# Editing a nanobody against RibT

The target is the riboflavin biosynthesis protein RibT from Fructilactobacillus.

Target sequence: MLYKYRPEHEKVILGILTLTRRTEQVHYLPEELAWYADSKKRALYLWKDQFDNWAGVIGVEVTHHCLLVRKIILTPDAETYFNVFRILDNIRELYPNQPVIGTLQNQEVITRWERTTNE

Starting nanobody, numbered sequentially along the chain: EVQLVESGGGLVQAGESLRLSCAASGSTFGIDLWGWYRQPPGKQREGVAAITNNGMTSYAESVKGRFAISKANAKNTVYLQMNSLRPEDTAVYYCKVEKKMGAYWGQGTQVTVSS

A model of the two together, with the target as the first chain:
Amino acid sequence: MLYKYRPEHEKVILGILTLTRRTEQVHYLPEELAWYADSKKRALYLWKDQFDNWAGVIGVEVTHHCLLVRKIILTPDAETYFNVFRILDNIRELYPNQPVIGTLQNQEVITRWERTTNE
Amino acid sequence: EVQLVESGGGLVQAGESLRLSCAASGSTFGIDLWGWYRQPPGKQREGVAAITNNGMTSYAESVKGRFAISKANAKNTVYLQMNSLRPEDTAVYYCKVEKKMGAYWGQGTQVTVSS
């Protein structure tokens, strides 16, 4: 399930970034949290997997025409198509009137997700 | 409101099989995830298996290859086939479903595996 980021989740994000070896993102975490908070068009989510573990960080931005998925960070044990597709299904339900698009780095998995949900 | 009723628990010997069932009733429209959890004696509840409405499955590492989750959509029922049972599988097994507006839990069924 997706949970909108709250300040009490900062240790959870730190733990996820550490497990994924994103040491530069750990270093700049305060600036990144501030950047997501600086606009109502941006939101940061945490992901609890189907086993109730904190396993992901998802960043989104509402654009004029689309919902941009800026990041999907999963812990190594949770880095599966099952989890990514559940996350994207939940994102679409939160933003039902906007097509979901990705960055250059994550658009391939979003395209794959769209094909699977259209089957 | 969704109501969940688990059945199929019991006492078995190590190496035997059991099949758990969970029947959903009430406002079942919009359920998108069915899951099984277990709580071993004196331990925290842990996830076992999950299935989505399009049939994608996920398993805890400790049960892969021994347990199988399946779903009968026409019956609003999810099953857990538990093969090659071990004493460490002894737990209360809970059914869970997820909808957009929350999660719902069953009352649990006891599974006891003796050596």

All structures and effects on binding here are computed predictions, not laboratory measurements.

## p.Glu98Asp

What does shortening the binder's Glu98 to aspartate, in CDR3, do?

Result: The design scores below the starting nanobody. Glu98 rests against target Met1 and forms a salt bridge with target Arg86. Aspartate keeps the charge but may lack the reach, though the model cannot place this variant reliably.

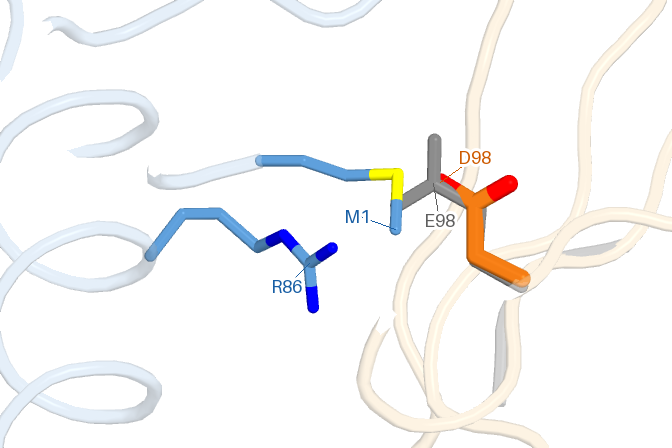
The p.Glu98Asp edit beside target Met1 and Arg86, with the old side chain gray, the new one orange and target residues blue. In every panel, a dashed line is a polar contact in that particular model; the text follows the consensus of the predictions, so the two can differ.

## p.Ser58Lys

How does lysine fare in place of Ser58 in CDR2?

Result: By the model, binding is less likely than with the start. Ser58 hydrogen-bonds to target Gln50 and lies against target Phe82. The new arrangement is uncertain, but a long, charged chain may crowd this spot.

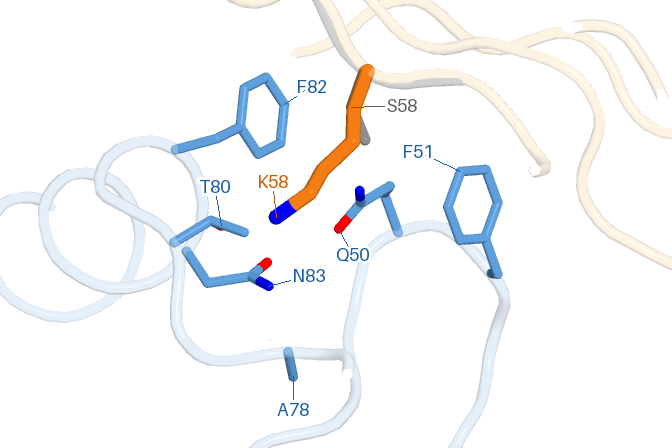
Binder p.Ser58Lys near target Gln50, Phe51 and Phe82.

## p.Leu33Val and p.Glu98Met

What follows from pairing valine at CDR1 position 33 with methionine at 98?

Result: This pair scores below the start and has no dependable placement. Both original residues contact target Arg86. Valine is shorter and methionine cannot form a salt bridge, so either could be responsible.

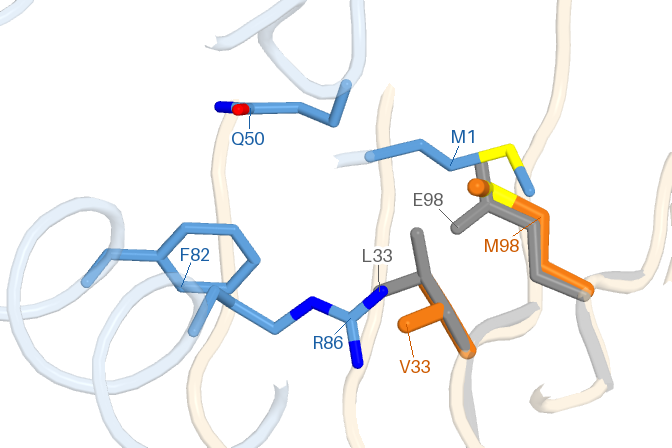
Binder p.Leu33Val and p.Glu98Met with target Met1, Gln50, Phe82 and Arg86.

## p.Met101Gln

Does exchanging Met101 in CDR3 for polar glutamine matter?

Result: The design scores above the start and becomes the best design so far. Neither residue contacts the target steadily at this stage. Binder Leu33 gains contact with target Gln50 and Phe82, while binder Asp32 loses its salt bridge to target Arg86. These mixed shifts do not clearly explain the gain.

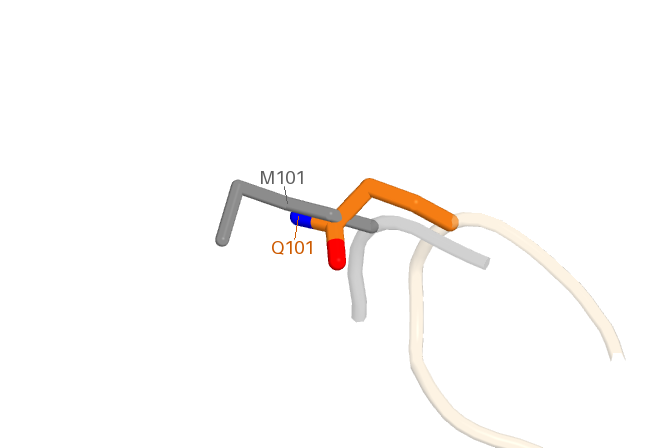
A close-up of binder p.Met101Gln.

## p.Thr52Asn

What if Thr52 in CDR2 becomes asparagine?

Result: The model makes binding far less likely than for the best design so far. Thr52 sits against target Phe82 and Arg86. Asparagine lacks its branched shape and methyl group, which may spoil the fit, although its own contacts are unresolved.

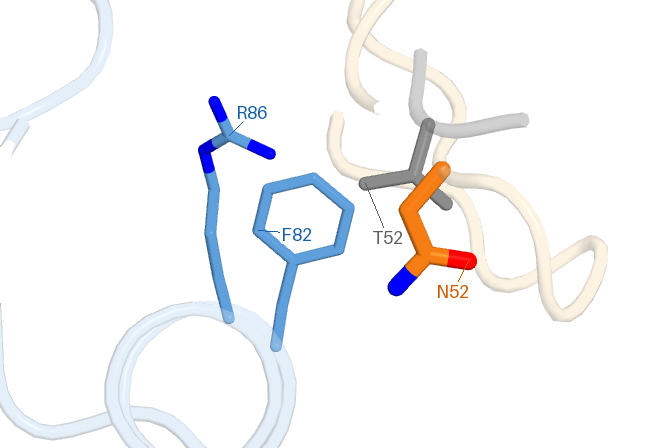
Binder p.Thr52Asn beside target Phe82 and Arg86.

## p.Lys100Tyr

How does a tyrosine ring fare in place of Lys100 in CDR3?

Result: It scores far below the best design so far. Lys100 only grazes target Glu93, and the variant cannot be positioned reliably, so the contacts leave this large drop unexplained.

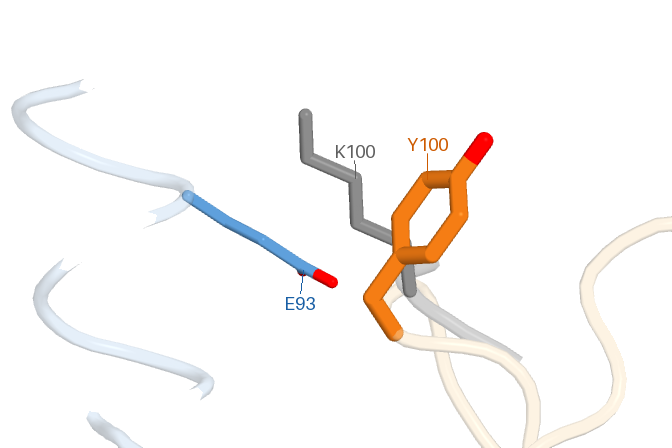
Binder p.Lys100Tyr beside target Glu93.

## p.Asn54Arg and p.Gly102Gln

What happens with arginine at CDR2 position 54 and glutamine at CDR3 position 102?

Result: Binding is more likely, by the model, and both edits join Gln101 in the best design so far. Asn54 has no stable partner, whereas Arg54 forms a salt bridge with target Asp89 and hydrogen bonds with target Thr116 and Thr117, despite the target's positive Arg92 nearby. Position 102 only brushes target Met1, before and after. Arginine's reach and charge are the likelier cause, but neither edit is tested alone.

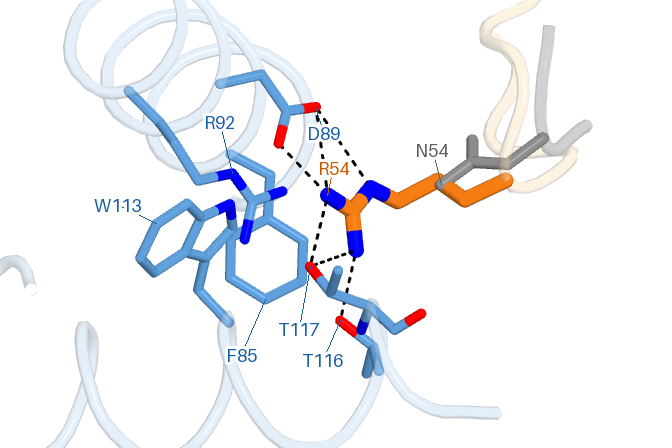
Binder p.Asn54Arg among target Asp89, Arg92, Thr116 and Thr117.

## p.Met56Glu

What does a negative glutamate do in place of Met56 in CDR2?

Result: The design scores about level with the best design so far, and Met56 stays. Methionine lies against the target's aromatic Tyr81, Phe82 and Phe85, while glutamate retains only Phe82. A salt bridge gained between binder Lys96 and target Asp52 may offset the loss.

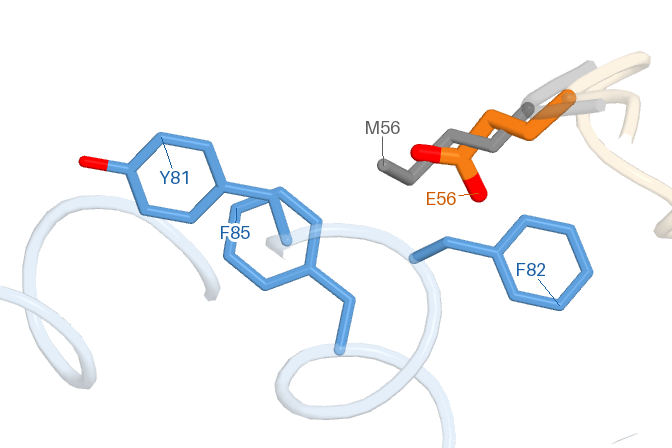
Binder p.Met56Glu with target Tyr81, Phe82 and Phe85.

## p.Ala50Asp

How does the model respond to aspartate replacing Ala50 in CDR2?

Result: Predicted binding becomes far less likely, so Ala50 stays. Its methyl group nestles against target Gln50. The variant has no trustworthy placement, but a larger, charged group may be hard to bury here.

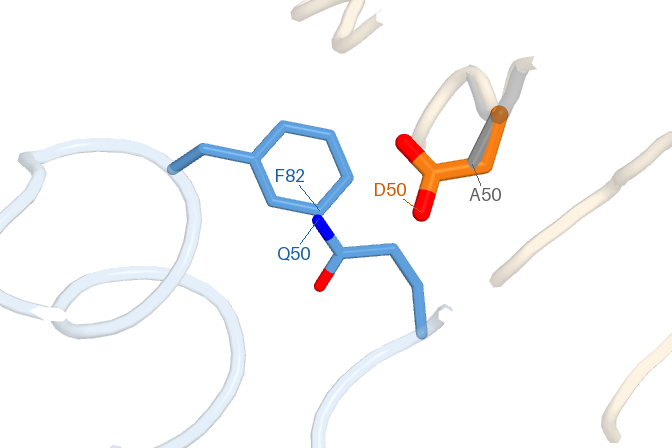
Binder p.Ala50Asp near target Gln50 and Phe82.

## p.Thr57Pro

What comes of replacing Thr57 in CDR2 with rigid proline?

Result: Binding is about as likely as before, by the model, and the edit is not kept. Both residues merely skim target Phe82, suggesting that this side chain contributes little.

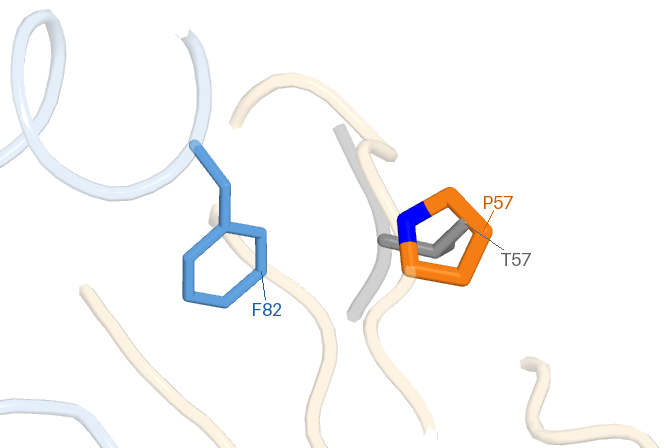
Binder p.Thr57Pro beside target Phe82.

## p.Asp32Val

What if Asp32 in CDR1 becomes uncharged valine?

Result: The design roughly ties the best design so far, which keeps Asp32. Aspartate forms a salt bridge with target Arg86 but sits near the target's negative Glu93. Valine instead leans on Glu93. Losing both an attraction and a repulsion may even out.

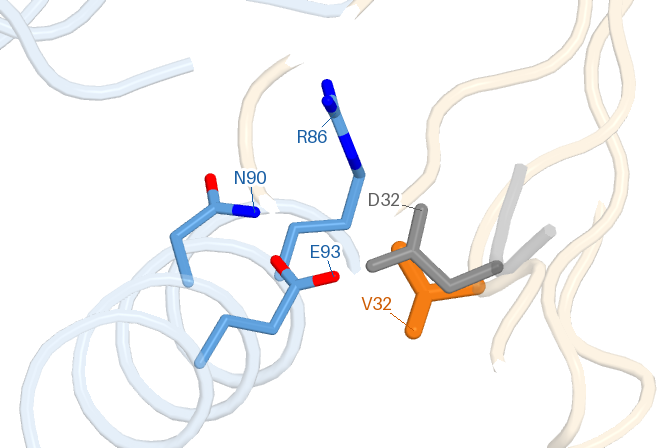
Binder p.Asp32Val with target Arg86, Asn90 and Glu93.

## p.Ser58Tyr and p.Glu98Asp

How does tyrosine at CDR2 position 58 combine with aspartate at CDR3 position 98?

Result: Together they score far below the best design so far, with no reliable arrangement. At stake are Ser58's hydrogen bond to target Gln50 and Glu98's salt bridge to target Arg86. Asp98 is unfavorable alone in the starting nanobody, and tyrosine, like lysine, may be too large for position 58.

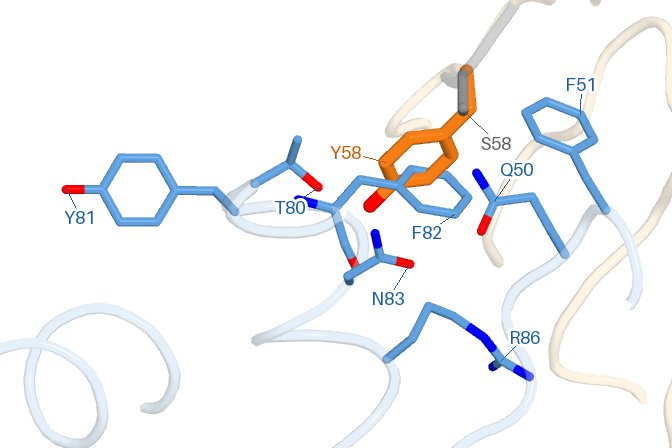
Binder p.Ser58Tyr near target Gln50, Phe51, Tyr81 and Phe82.

## p.Ala103Pro

Does proline in place of Ala103 in CDR3 make a difference?

Result: The modelled chance of binding is essentially unchanged, so Ala103 remains. Proline turns a glancing contact with target Met1 into a closer one, but binder Arg54 loses a hydrogen bond to target Thr116, possibly cancelling any benefit.

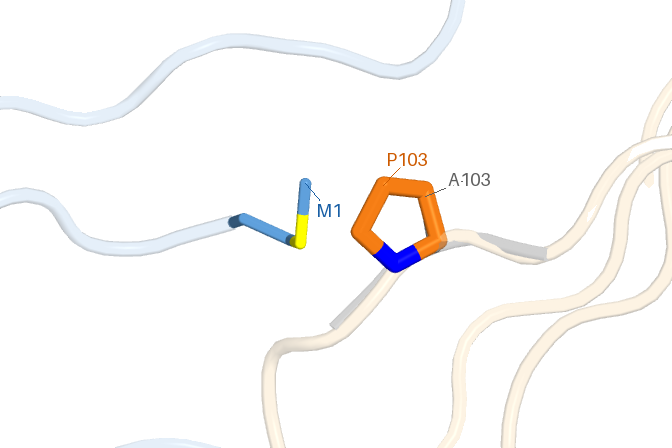
Binder p.Ala103Pro beside target Met1.

## p.Asp32Gly

What happens when glycine removes the side chain at CDR1 position 32?

Result: This design scores above the best design so far and replaces it. Asp32's salt bridge with target Arg86 gives way to a hydrogen bond from the Gly32 backbone. Glycine probably helps by removing the repulsion with target Glu93 while, unlike valine, keeping a link to Arg86.

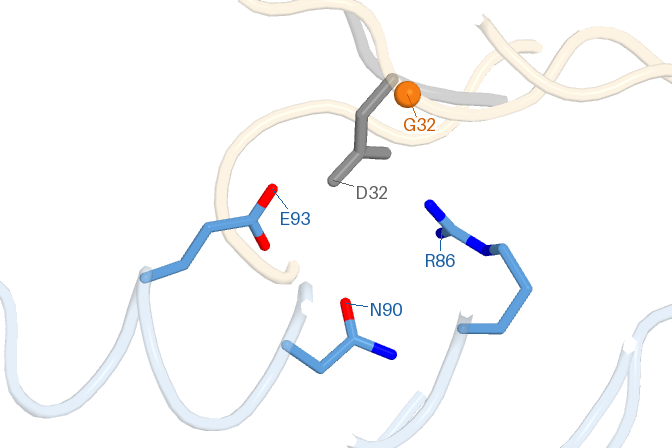
Binder p.Asp32Gly with target Arg86, Asn90 and Glu93.

## p.Arg54Asn and p.Gln101Met

What follows from restoring the original Asn54 in CDR2 and Met101 in CDR3?

Result: The nanobody is less likely to bind, by the model, so Arg54 and Gln101 stay. Asn54 gives up the salt bridge to target Asp89 and hydrogen bonds to target Trp113, Thr116 and Thr117. Gln101 by now hydrogen-bonds to the target's Asn90 and Leu2 backbone, while methionine touches those residues without bonding. Either loss could contribute.

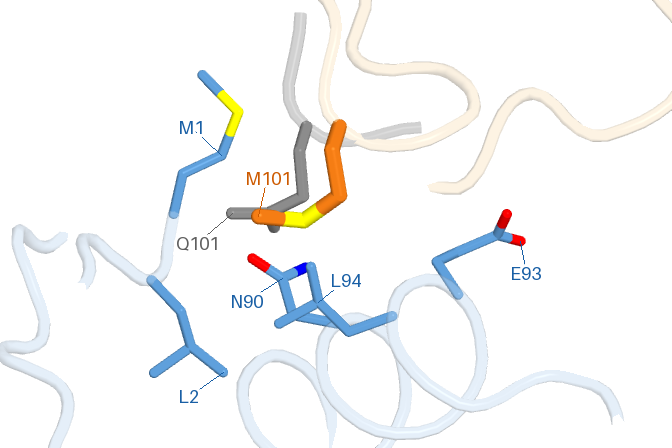
Binder p.Gln101Met among target Met1, Leu2, Asn90 and Leu94.

## p.Ala50Gly and p.Glu98Asp

What does trimming both Ala50 to glycine and Glu98 to aspartate do?

Result: The design falls far below the best design so far, and its placement is uncertain. Glycine removes the methyl group that meets target Gln50, and aspartate may fall short of target Arg86. Glycine's share of the drop is not isolated.

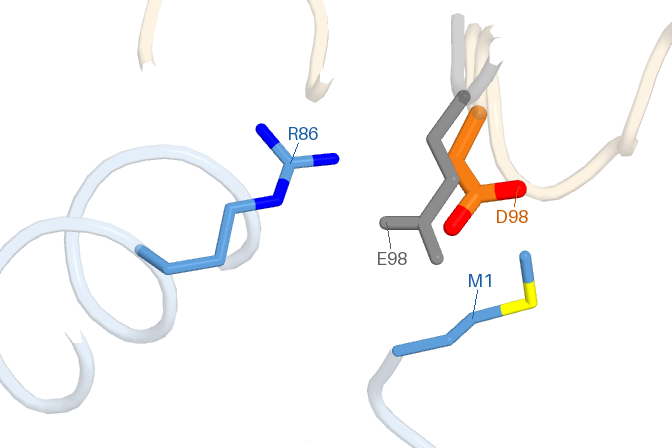
Binder p.Glu98Asp with target Met1 and Arg86.

## p.Gln101Tyr

How does tyrosine compare with Gln101 in CDR3?

Result: By the model, binding is far less likely, and Gln101 stays. Tyrosine hydrogen-bonds to the target backbone at Asn90 and Leu94, but drops glutamine's bonds to the target's Leu2 backbone and Asn90 side chain. Binder Gly32 also loses its bond to target Arg86, suggesting that the ring shifts the neighboring loop.

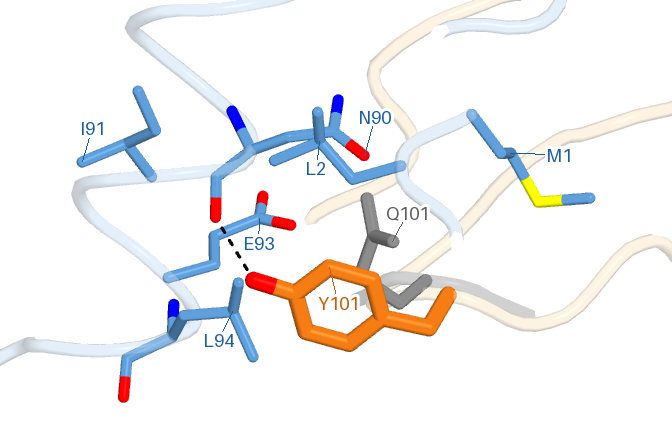
Binder p.Gln101Tyr among target Leu2, Asn90, Glu93 and Leu94.

## p.Gly32Tyr

What if tyrosine replaces Gly32 in CDR1?

Result: It scores far below the best design so far. Tyrosine settles against target Glu93, as does binder Lys100, but the backbone hydrogen bond to target Arg86 disappears. The new contacts apparently cannot make up for that loss and the added bulk.

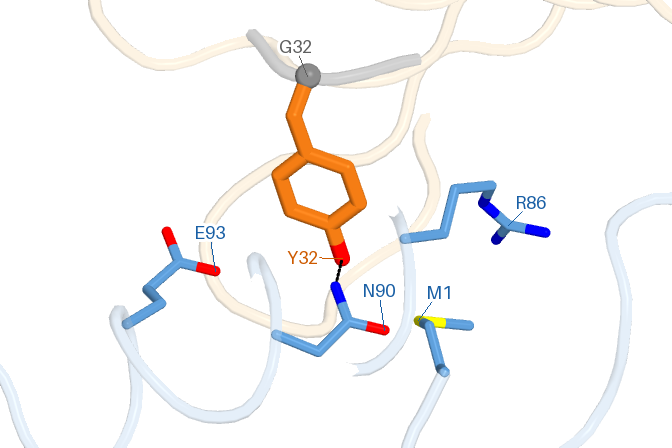
Binder p.Gly32Tyr with target Met1, Arg86, Asn90 and Glu93.

## p.Leu33Asp and p.Thr52Val

How do aspartate at CDR1 position 33 and valine at CDR2 position 52 fare together?

Result: The model rates binding far less likely, and neither edit is kept. Asp33 gains a salt bridge to target Arg86 but surrenders leucine's contacts with target Gln50 and Phe82. Valine preserves threonine's contacts with target Phe82 and Arg86. Binder Gly32 loses its hydrogen bond, and binder Met56 leaves target Tyr81 and Phe85. Losing leucine's nonpolar surface is a plausible cause, though valine may contribute.

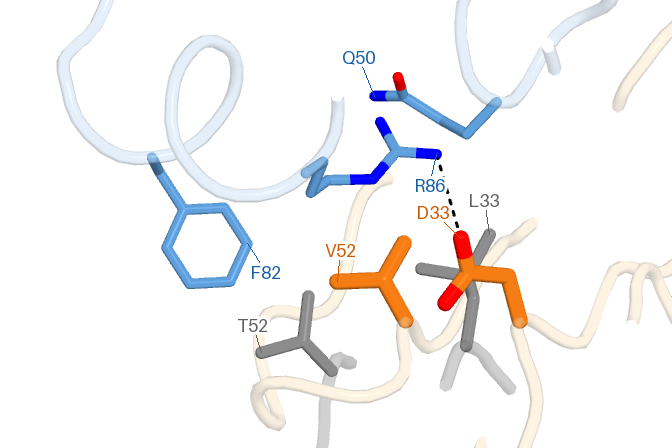
Binder p.Leu33Asp and p.Thr52Val near target Gln50, Phe82 and Arg86.

## What RibT wants from a binder

The best design overall carries p.Asp32Gly, p.Asn54Arg, p.Met101Gln and p.Gly102Gln. It scores far above the start, and its interface is predicted with confidence.

Final sequence: EVQLVESGGGLVQAGESLRLSCAASGSTFGIGLWGWYRQPPGKQREGVAAITNRGMTSYAESVKGRFAISKANAKNTVYLQMNSLRPEDTAVYYCKVEKKQQAYWGQGTQVTVSS

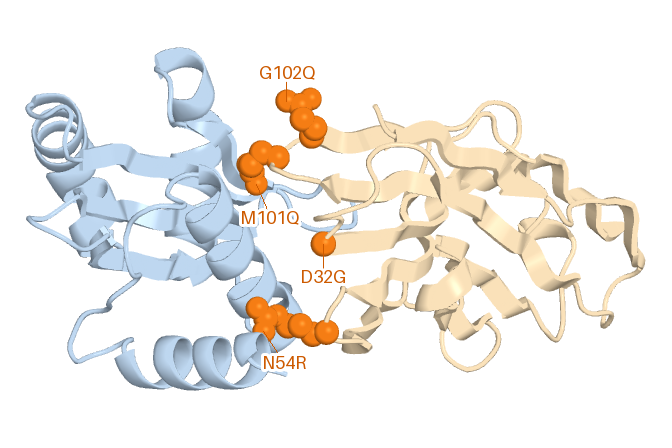
The whole final complex, with the target pale blue, the binder pale orange and side chains that differ from the start as orange spheres.

Around target Gln50, Phe82 and Arg86, the predictions favor uncharged, close-fitting binder residues: Leu33, Ala50, Thr52 and Ser58. Nearby, framework Tyr37 bonds to the target's Gln50 backbone, and binder Lys96 pairs with target Asp52. Target Arg86 is best met by a full-length glutamate at binder position 98 and a glycine backbone at 32.

They also favor long polar side chains, with binder Arg54 reaching target Asp89, Thr116 and Thr117, and binder Gln101 bonding to target Leu2 and Asn90. Binder positions 56, 57 and 103 tolerate the replacements tried.

The predictions disfavor aspartate at binder position 50 or 98, asparagine at 52, large residues at 58, and tyrosine at 32, 100 or 101. Replacing Leu33 also looks risky, though that evidence comes only from paired edits.